# Fitting a minibinder to a Streptomyces carrier domain

How do you grip a surface that is greasy in one place, acidic in another, and elsewhere offers bare backbone? Nonpolar side chains need partners of the right shape, while polar groups need compensation for the water they give up. That is the problem posed by our target, a carrier domain-containing protein from Streptomyces. Every structure and binding outcome here is a computational prediction, and none comes from an assay.

Here is the target: MNSRDDITAVVHDTLNEILKDAEFDPVSFTGAERITDIGFTSLLLARLIIQLEAALGADPFEERYVVSDIRTVDELIDAYRQTLQASAVG

And here is our starting minibinder, 93 residues long: SEKIIKLIAKLAKASPKEKHEIFKELVVEIDKEDLDEDEFWVVVEAFAKLNGVDADEIKEILKDGDMDEKKKRFAKIIKVFYEFYIKELEKNN

Predicted starting complex, target first:
């Protein structure tokens, strides 16, 4: 089951895994953080999207969303939630 | 493949509007082409050079999976780069 809290946990954990691999300190996310401010380049963001698809089974940026329009961690989580809701209906 | 390399070269010179259309064509051609692994890595190297990133970092993201999975993941990388590139150009002009 992909509740909002489950999606949030997966997104937060994946962000911190990538930050750790890039030698950044982990972040205790509130959701208001700007993804570019916590150190995500275009390449790291691409890695994030690939890893989140493996973990959650969805890629919001395939069709539904433009990744460069997503600014904050909460906006990212909401994109995955909306995409997973659409997949559950179909 | 010569068509894919030409498309990457076109991306280096293209306006933002042209890049959007070239990006779409590039993703389609990567999906359609029966690229062997050596050809794929040549394309990855060319893309990395165009964007000023270390090809080894891209290769690490793409190291696992069969060729179909590698191509799918690479298409996602290409898409992210162009969405941010277009946005940065719009900010400056």
């Amino acid at each position: 089951m992909n509740s909002r809290d489950d999606i949030t946990a997966v997104v937060h954990d994946t962000l911190n895994e990538i930050l750790k691999d890039a030698e950044f300190d982990p972040v205790s996310f509130t959701g208001a953080e700007r993804i570019t401010d916590i150190g995500f380049t275009s390449l790291l963001l691409a890695r994030l999207i690939i890893q989140l698809e493996a973990a959650l089974g969805a890629d919001p940026f395939e069709e539904r969303y433009v990744v460069s329009d997503i600014r904050t961690v909460d906006e990212l989580i909401d994109a995955y939630r909306q995409t997973l809701q659409a997949s559950a209906v179909g | 493949s010569e068509k894919i390399i030409k498309l990457i070269a076109k991306l280096a010179k293209a306006s933002p509007k042209e890049k959007h259309e070239i990006f779409k064509e590039l993703v389609v051609e990567i999906d359609k082409e029966d690229l062997d692994e050596d050809e794929f890595w040549v394309v990855v190297e060319a893309f990395a050079k165009l964007n000023g990133v270390d090809a080894d970092e891209i290769k690490e993201i793409l190291k696992d999976g069969d060729m179909d999975e590698k191509k799918k993941r690479f298409a996602k990388i290409i898409k992210v780069f162009y969405e941010f590139y277009i946005k940065e150009l719009e900010k400056n002009n």

Let's get our bearings. From binder helix 4, E57, I58 and I61 gather around target L43, with I61 also reaching target R47. Helix 5 supplies the rest. Its R73, I77, V80, F81 and F84 lie along the target helix bearing S42, L43, L45, A46 and I50. Its K76 pairs with target E53 and D59, while K79, E83 and K87 hydrogen-bond to the target backbone between F61 and S68.

We build each variant on the best design so far, the current lead, and compare the two. Mutations always refer to the binder.

## Helix 5 across the target's face

We begin on helix 5 with K72S/K76Y, which is predicted to impair binding severely. Binder K72 has no lasting contact, but K76 rests on target I50 and forms salt bridges with E53 and D59. The variant cannot be placed reliably on the target. Tyrosine offers those acids no positive charge, so I suspect position 76, although the two mutations are not separated.

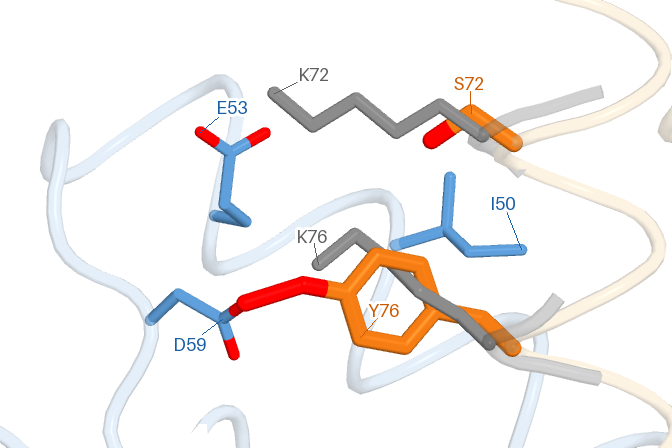
K76Y and K72S near target I50, E53 and D59, with old side chains gray, new ones orange and target residues blue. Dashes in these pictures mark polar contacts in a single prediction; the discussion ignores those that don't recur across predictions.

R73T/F81I/F84L, along the same helix, underperforms in silico. Threonine preserves the contact with target I50, but I81 keeps only target L43, losing S42, and L84 keeps only target L45, losing V67 and S68. Binder E83 also gives up contacts with target V66 and S68. These branched replacements seem to cover less ground than the rings do.

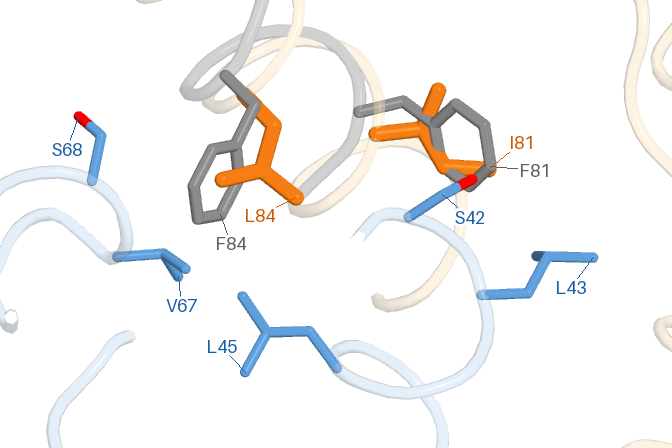
F84L and F81I beside target S42, L43, L45, V67 and S68.

Now take I77K/E83N/F84L, which is far inferior by the score. In the current lead, I77 sits on target A46 and E83 hydrogen-bonds to the backbone of target V67. We have no trustworthy model of the new complex, but putting a charge against alanine while shortening a backbone partner could well be costly.

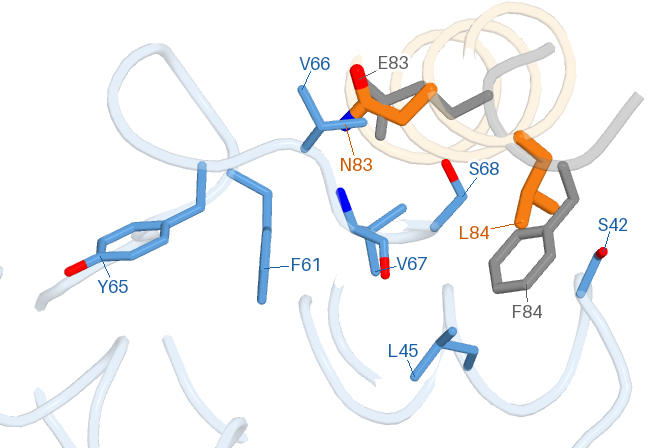
F84L and E83N, with the variant laid onto the earlier design's pose, near target L45, V66, V67 and S68.

With K79N/E83I, the prediction is impaired binding. Binder K79 hydrogen-bonds to the backbone of target F61 and E62, a loop the shorter asparagine no longer engages. I83 lies against target V67 and S68, but its hydrocarbon side chain cannot replace glutamate's hydrogen bond. Packing alone appears to be a poor substitute here.

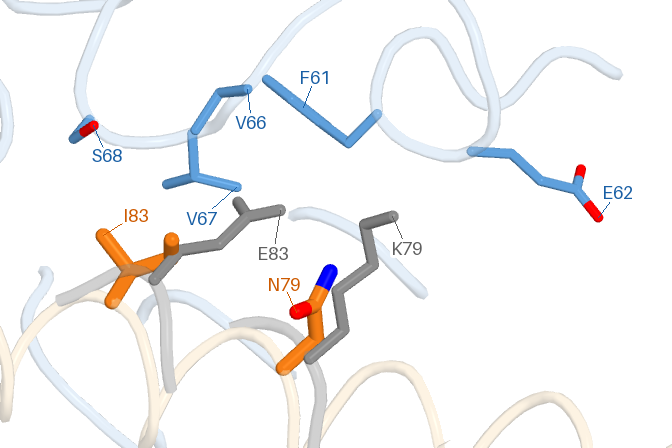
E83I and K79N alongside target F61, E62, V66, V67 and S68.

R73K/F81M/K87E comes out about level by the score and is not kept. Lysine still covers target I50, and methionine still covers target S42 and L43, suggesting that flexible chains can do these jobs. E87 loses the packing and hydrogen bond to target S68, so that attachment may be dispensable, or offset by new contacts such as binder F84 against target T36.

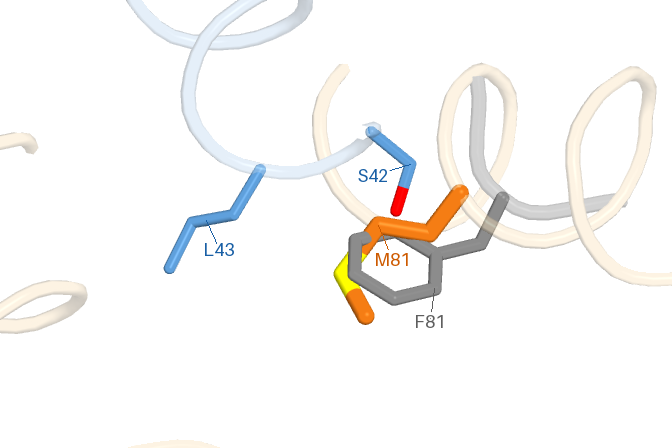
F81M against target S42 and L43.

## Around target L45 and the neighboring loop

F84Y/K87R, toward the end of helix 5, is inferior by the score. Tyrosine retains phenylalanine's partners and adds target T36. Arginine stays against target S68 but loses the hydrogen bond, and the backbone of binder E83 loses its own bond to that serine. Touching more residues may not make up for poorer polar geometry.

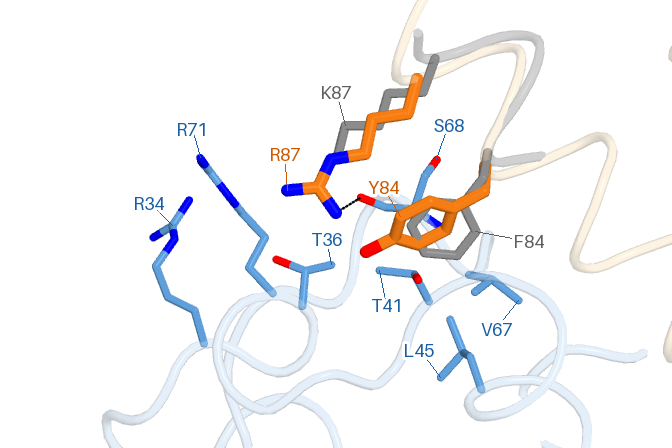
F84Y and K87R among target T36, L45, V67 and S68.

D31L/F84M outperforms the starting design in silico and becomes the current lead. Position 31, on helix 2, makes no persistent target contact in either form. M84 keeps target L45 and S68 and exchanges V67 for S42, while binder V80 picks up target L45. A flexible, unbranched side chain plausibly fits here better than a rigid ring, though we cannot exclude a contribution from D31L.

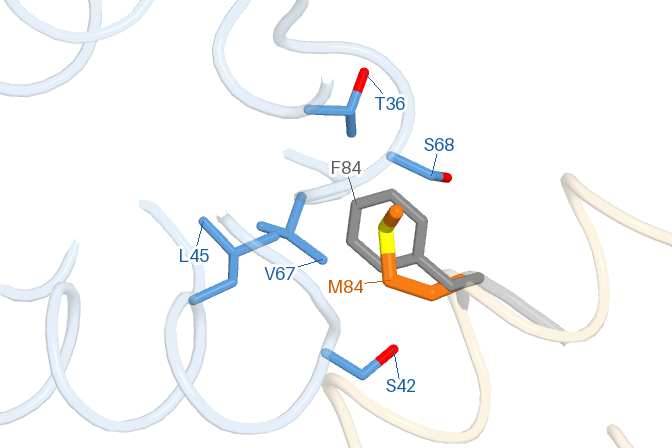
F84M surrounded by target T36, S42, L45, V67 and S68.

Carrying both mutations forward, we add I77S/K79R, which underperforms badly in silico. The current lead's I77 covers target A46 and I50, and its K79 holds the loop backbone. No dependable pose emerges for the variant. Serine removes nonpolar bulk and arginine changes the geometry of the hydrogen-bond donor, and either could be responsible.

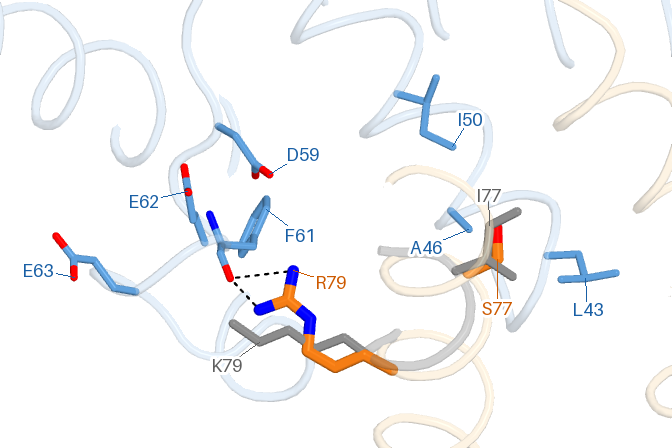
K79R and I77S near target A46, I50, F61 and E62.

K76T/V80A/M84I is predicted to impair binding greatly. T76 touches target I49 and I50 but forfeits the salt bridges to E53 and D59. In the middle of the interface, A80 retains target L45 and A46 while losing S42 and V67, and I84 holds none of methionine's contacts. Charge pairing and packing suffer together, so we cannot apportion the blame.

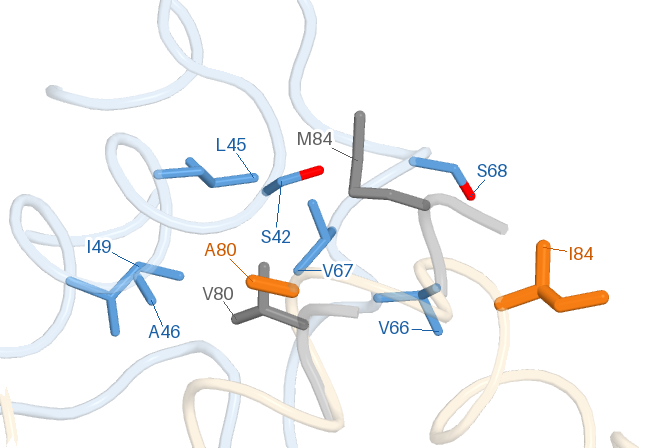
V80A and M84I facing target S42, L45, A46, V67 and S68.

What about V80A/E83D/M84Y? It is much inferior by the score, and its position on the target is too uncertain to interpret. The original binder residues together span target S42, L45, A46 and V66 through S68. Shortening two while enlarging the third probably spoils the match between the surfaces.

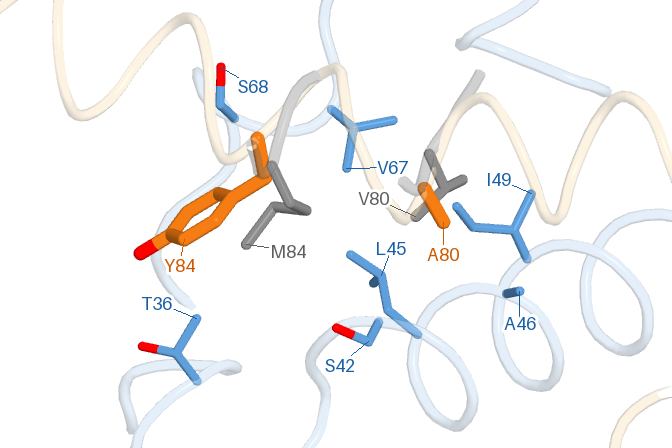
V80A and M84Y near target S42, L45, A46, V67 and S68.

E83Y/M84Q underperforms in silico by a wide margin. Tyrosine still lies on target V66 and V67, but without the backbone hydrogen bond. Glutamine, similar to methionine in size but polar, only grazes target T41, S42 and L45. Notice that the unchanged binder K79 also loses its bonds to the loop, which suggests the disturbance spreads along the helix.

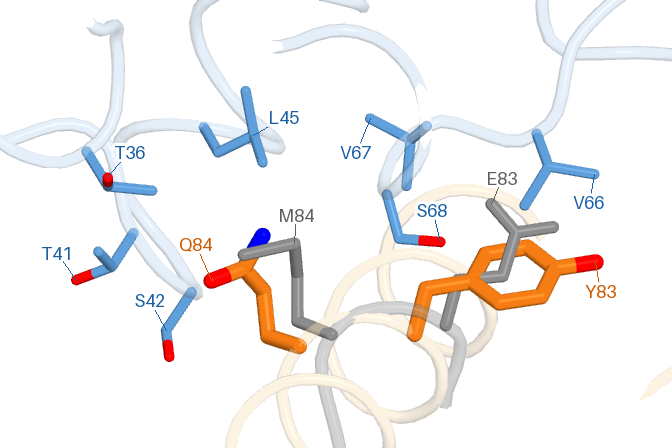
M84Q and E83Y beside target T41, S42, L45, V66 and V67.

The pair K79I/F81V is predicted to impair binding. Isoleucine has no side-chain donor for the backbone of target F61 and E62, and the contact disappears. Valine merely brushes target S42 and L43, where phenylalanine rests firmly. The likely cost is a looser hold on both the target's loop and its helix.

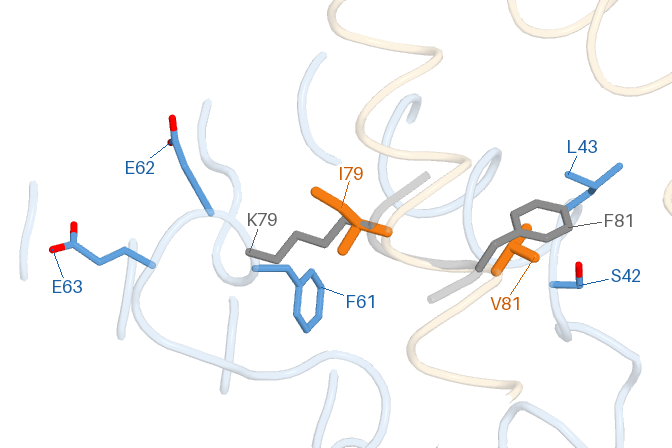
F81V and K79I with target S42, L43, F61 and E62.

By the score, E83V/K87I is inferior to the current lead. Here the binder shifts. V83 meets target F61 in place of V66 and V67, and I87 leaves target S68 for T36 and R71. Binder E90 gains a salt bridge to target R71, but the new arrangement apparently does not repay what is lost, including the hydrogen bond to target V67.

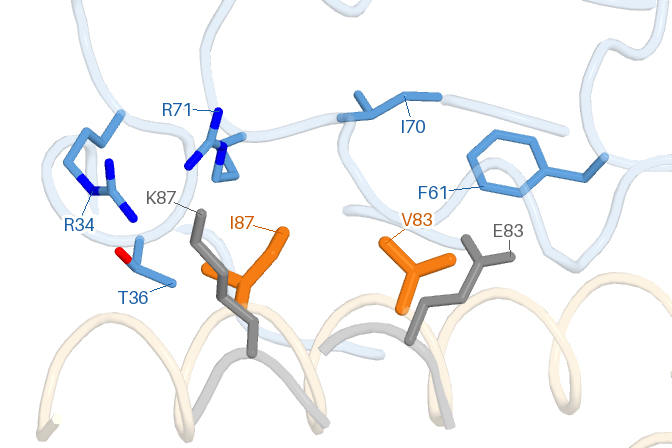
E83V and K87I, with the old binder laid onto the new pose, near target T36, F61 and R71.

## Helix 4 and the margins of the interface

I58V/I86V leaves predicted binding essentially unchanged, and the current lead stays. On helix 4, V58 settles against target L43, which the current lead's I58 only skims. Position 86 on helix 5 has no regular partner either way. Meanwhile binder V80 loses target L45 and binder M84 loses target S42, so the small changes may cancel.

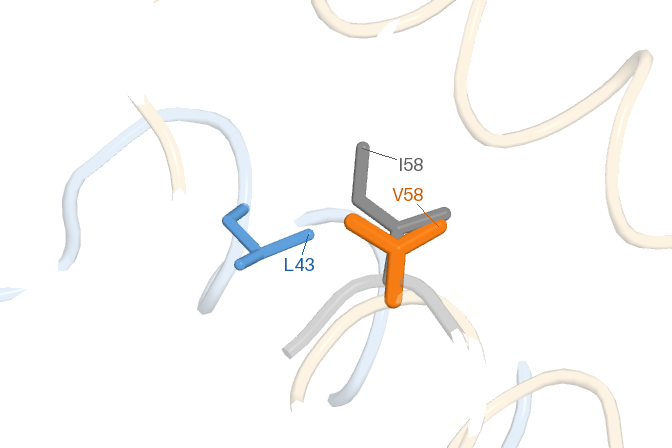
I58V next to target L43.

Also on helix 4, E60Q/I61N underperforms in silico. Position 60 makes only glancing contact with target R47 before and after. At 61, asparagine keeps target R47 but trades L43 for I50. A polar amide is a poor replacement for isoleucine beside a leucine, making I61N the likelier cause.

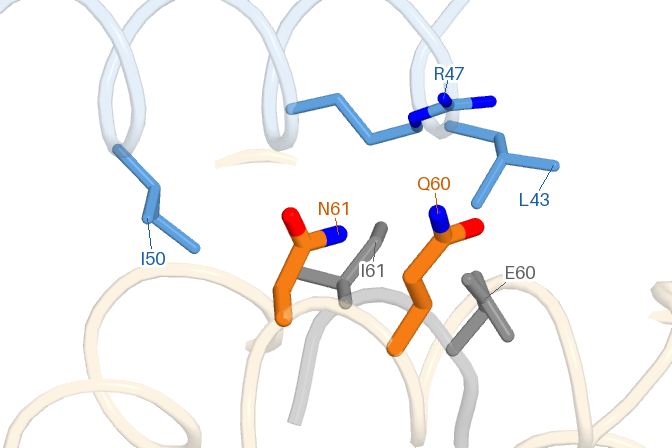
I61N and E60Q near target L43, R47 and I50.

W41T/I58V/K87A, spread over helices 3, 4 and 5, is superior by the score, and all three mutations enter the current lead. Binder position 41 has no stable target contact in either form. V58 rests on target L43, A87 scarcely reaches lysine's former partner, target S68, and binder V80 loses target V67. These contacts do not readily explain the gain. Since I58V also appears in a neutral variant, the other two mutations may matter, but neither is tested alone.

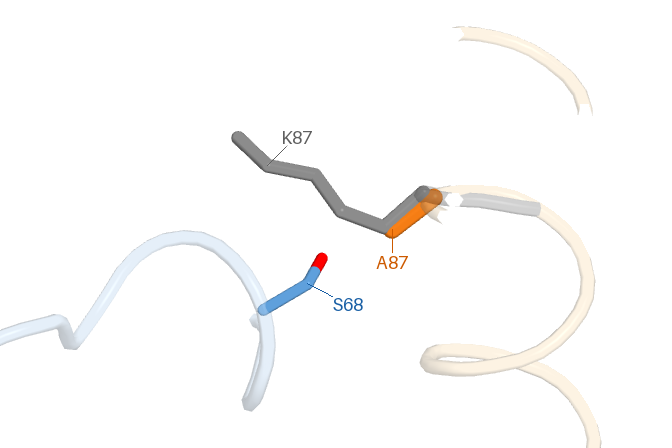
K87A beside target S68.

## The loop contacts and the helices behind the interface

On that background, K79R/A87L is predicted to impair binding. Leucine restores packing on target S68, while binder M84 loses it. Arginine keeps lysine's charge yet loses the hydrogen bonds to target F61 and E62. I infer that position 79 depends on the reach and shape of its side chain as well as on charge.

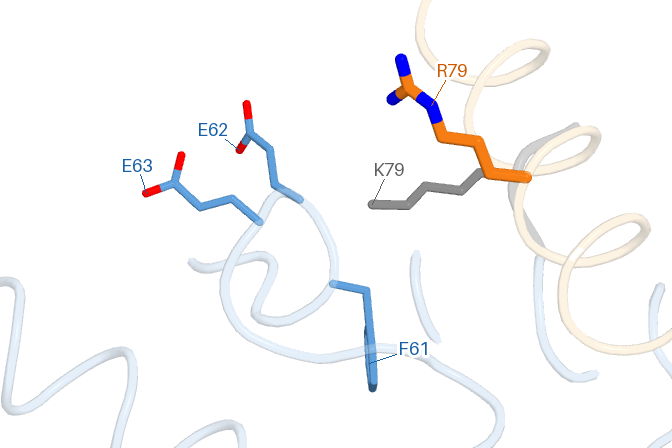
K79R near target F61, E62 and E63.

E2S/E29T, on helices 1 and 2, is predicted to improve binding and becomes the current lead. Neither position engages the target steadily, before or after, so the contacts offer no explanation. Removing negative charge might ease the approach to an acidic target, or subtly affect the binder's fold, but both ideas are conjecture.

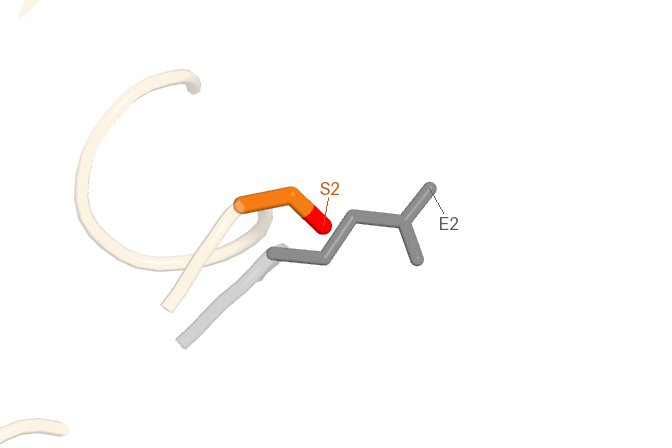
E2S, with no target residue close enough to be drawn.

Back on helix 5, K79I/E83D/M84R underperforms heavily in silico. I79 lets go of the loop backbone. D83 keeps the hydrogen bond and packing with target V67 but loses V66. R84 only skirts target T36, T41, S42 and L45, where methionine nestles among S42, L45, V67 and S68. A charge on this largely nonpolar patch probably compounds the loss at the loop.

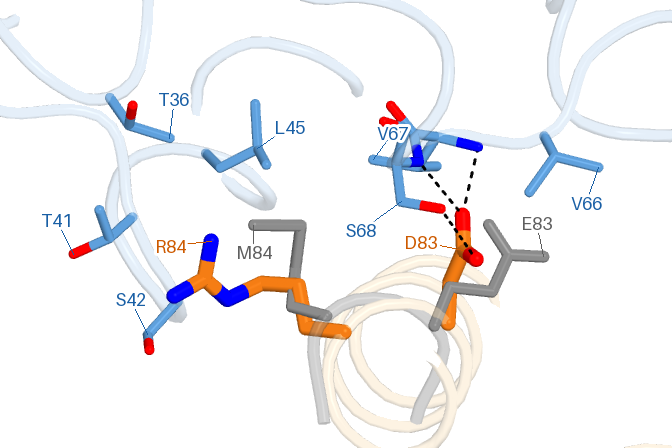
M84R and E83D among target S42, L45, V66, V67 and S68.

## The interface as a whole

The best design overall carries E2S/E29T/D31L/W41T/I58V/F84M/K87A. It is far superior to the start by the score, and its interface is predicted with confidence.

Here is its sequence: SSKIIKLIAKLAKASPKEKHEIFKELVVTILKEDLDEDEFTVVVEAFAKLNGVDADEVKEILKDGDMDEKKKRFAKIIKVFYEMYIAELEKNN

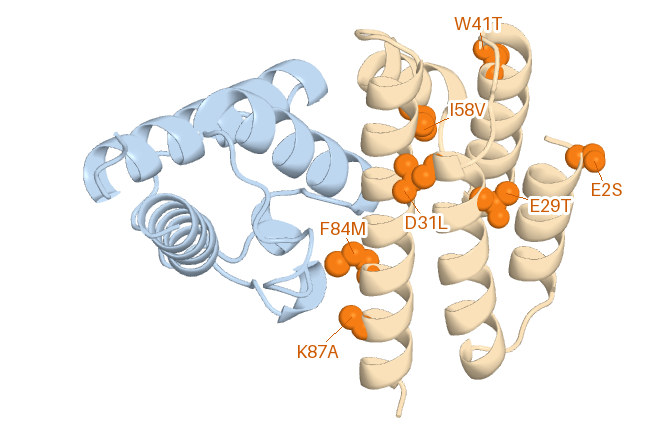
The whole final complex, with the target pale blue, the binder pale orange and side chains that differ from the start shown as orange spheres.

So what does this target want? Remembering that these mutations always come in groups, we can say the predictions favor a nonpolar face on helix 5: isoleucine at 77 over target A46 and I50, valine at 80 over target S42 and A46, phenylalanine or perhaps methionine at 81 against target S42 and L43, and methionine at 84 beside target L45 and V67. Binder R73 adds packing on target I50, where lysine also seems acceptable. On helix 4, E57 and nonpolar residues at 58 and 61 cover target L43.

Alongside that face, the predictions favor specific polar partners: K76 for target E53 and D59, K79 for the backbone of target F61 and E62, and E83 for the backbone of target V67. Binder position 87 can be small. They disfavor shrinking the central nonpolar residues or making them polar, and trading backbone hydrogen bonds for extra grease. Even arginine for lysine at 79 deserves caution, because in these models the same charge does not deliver the same contact.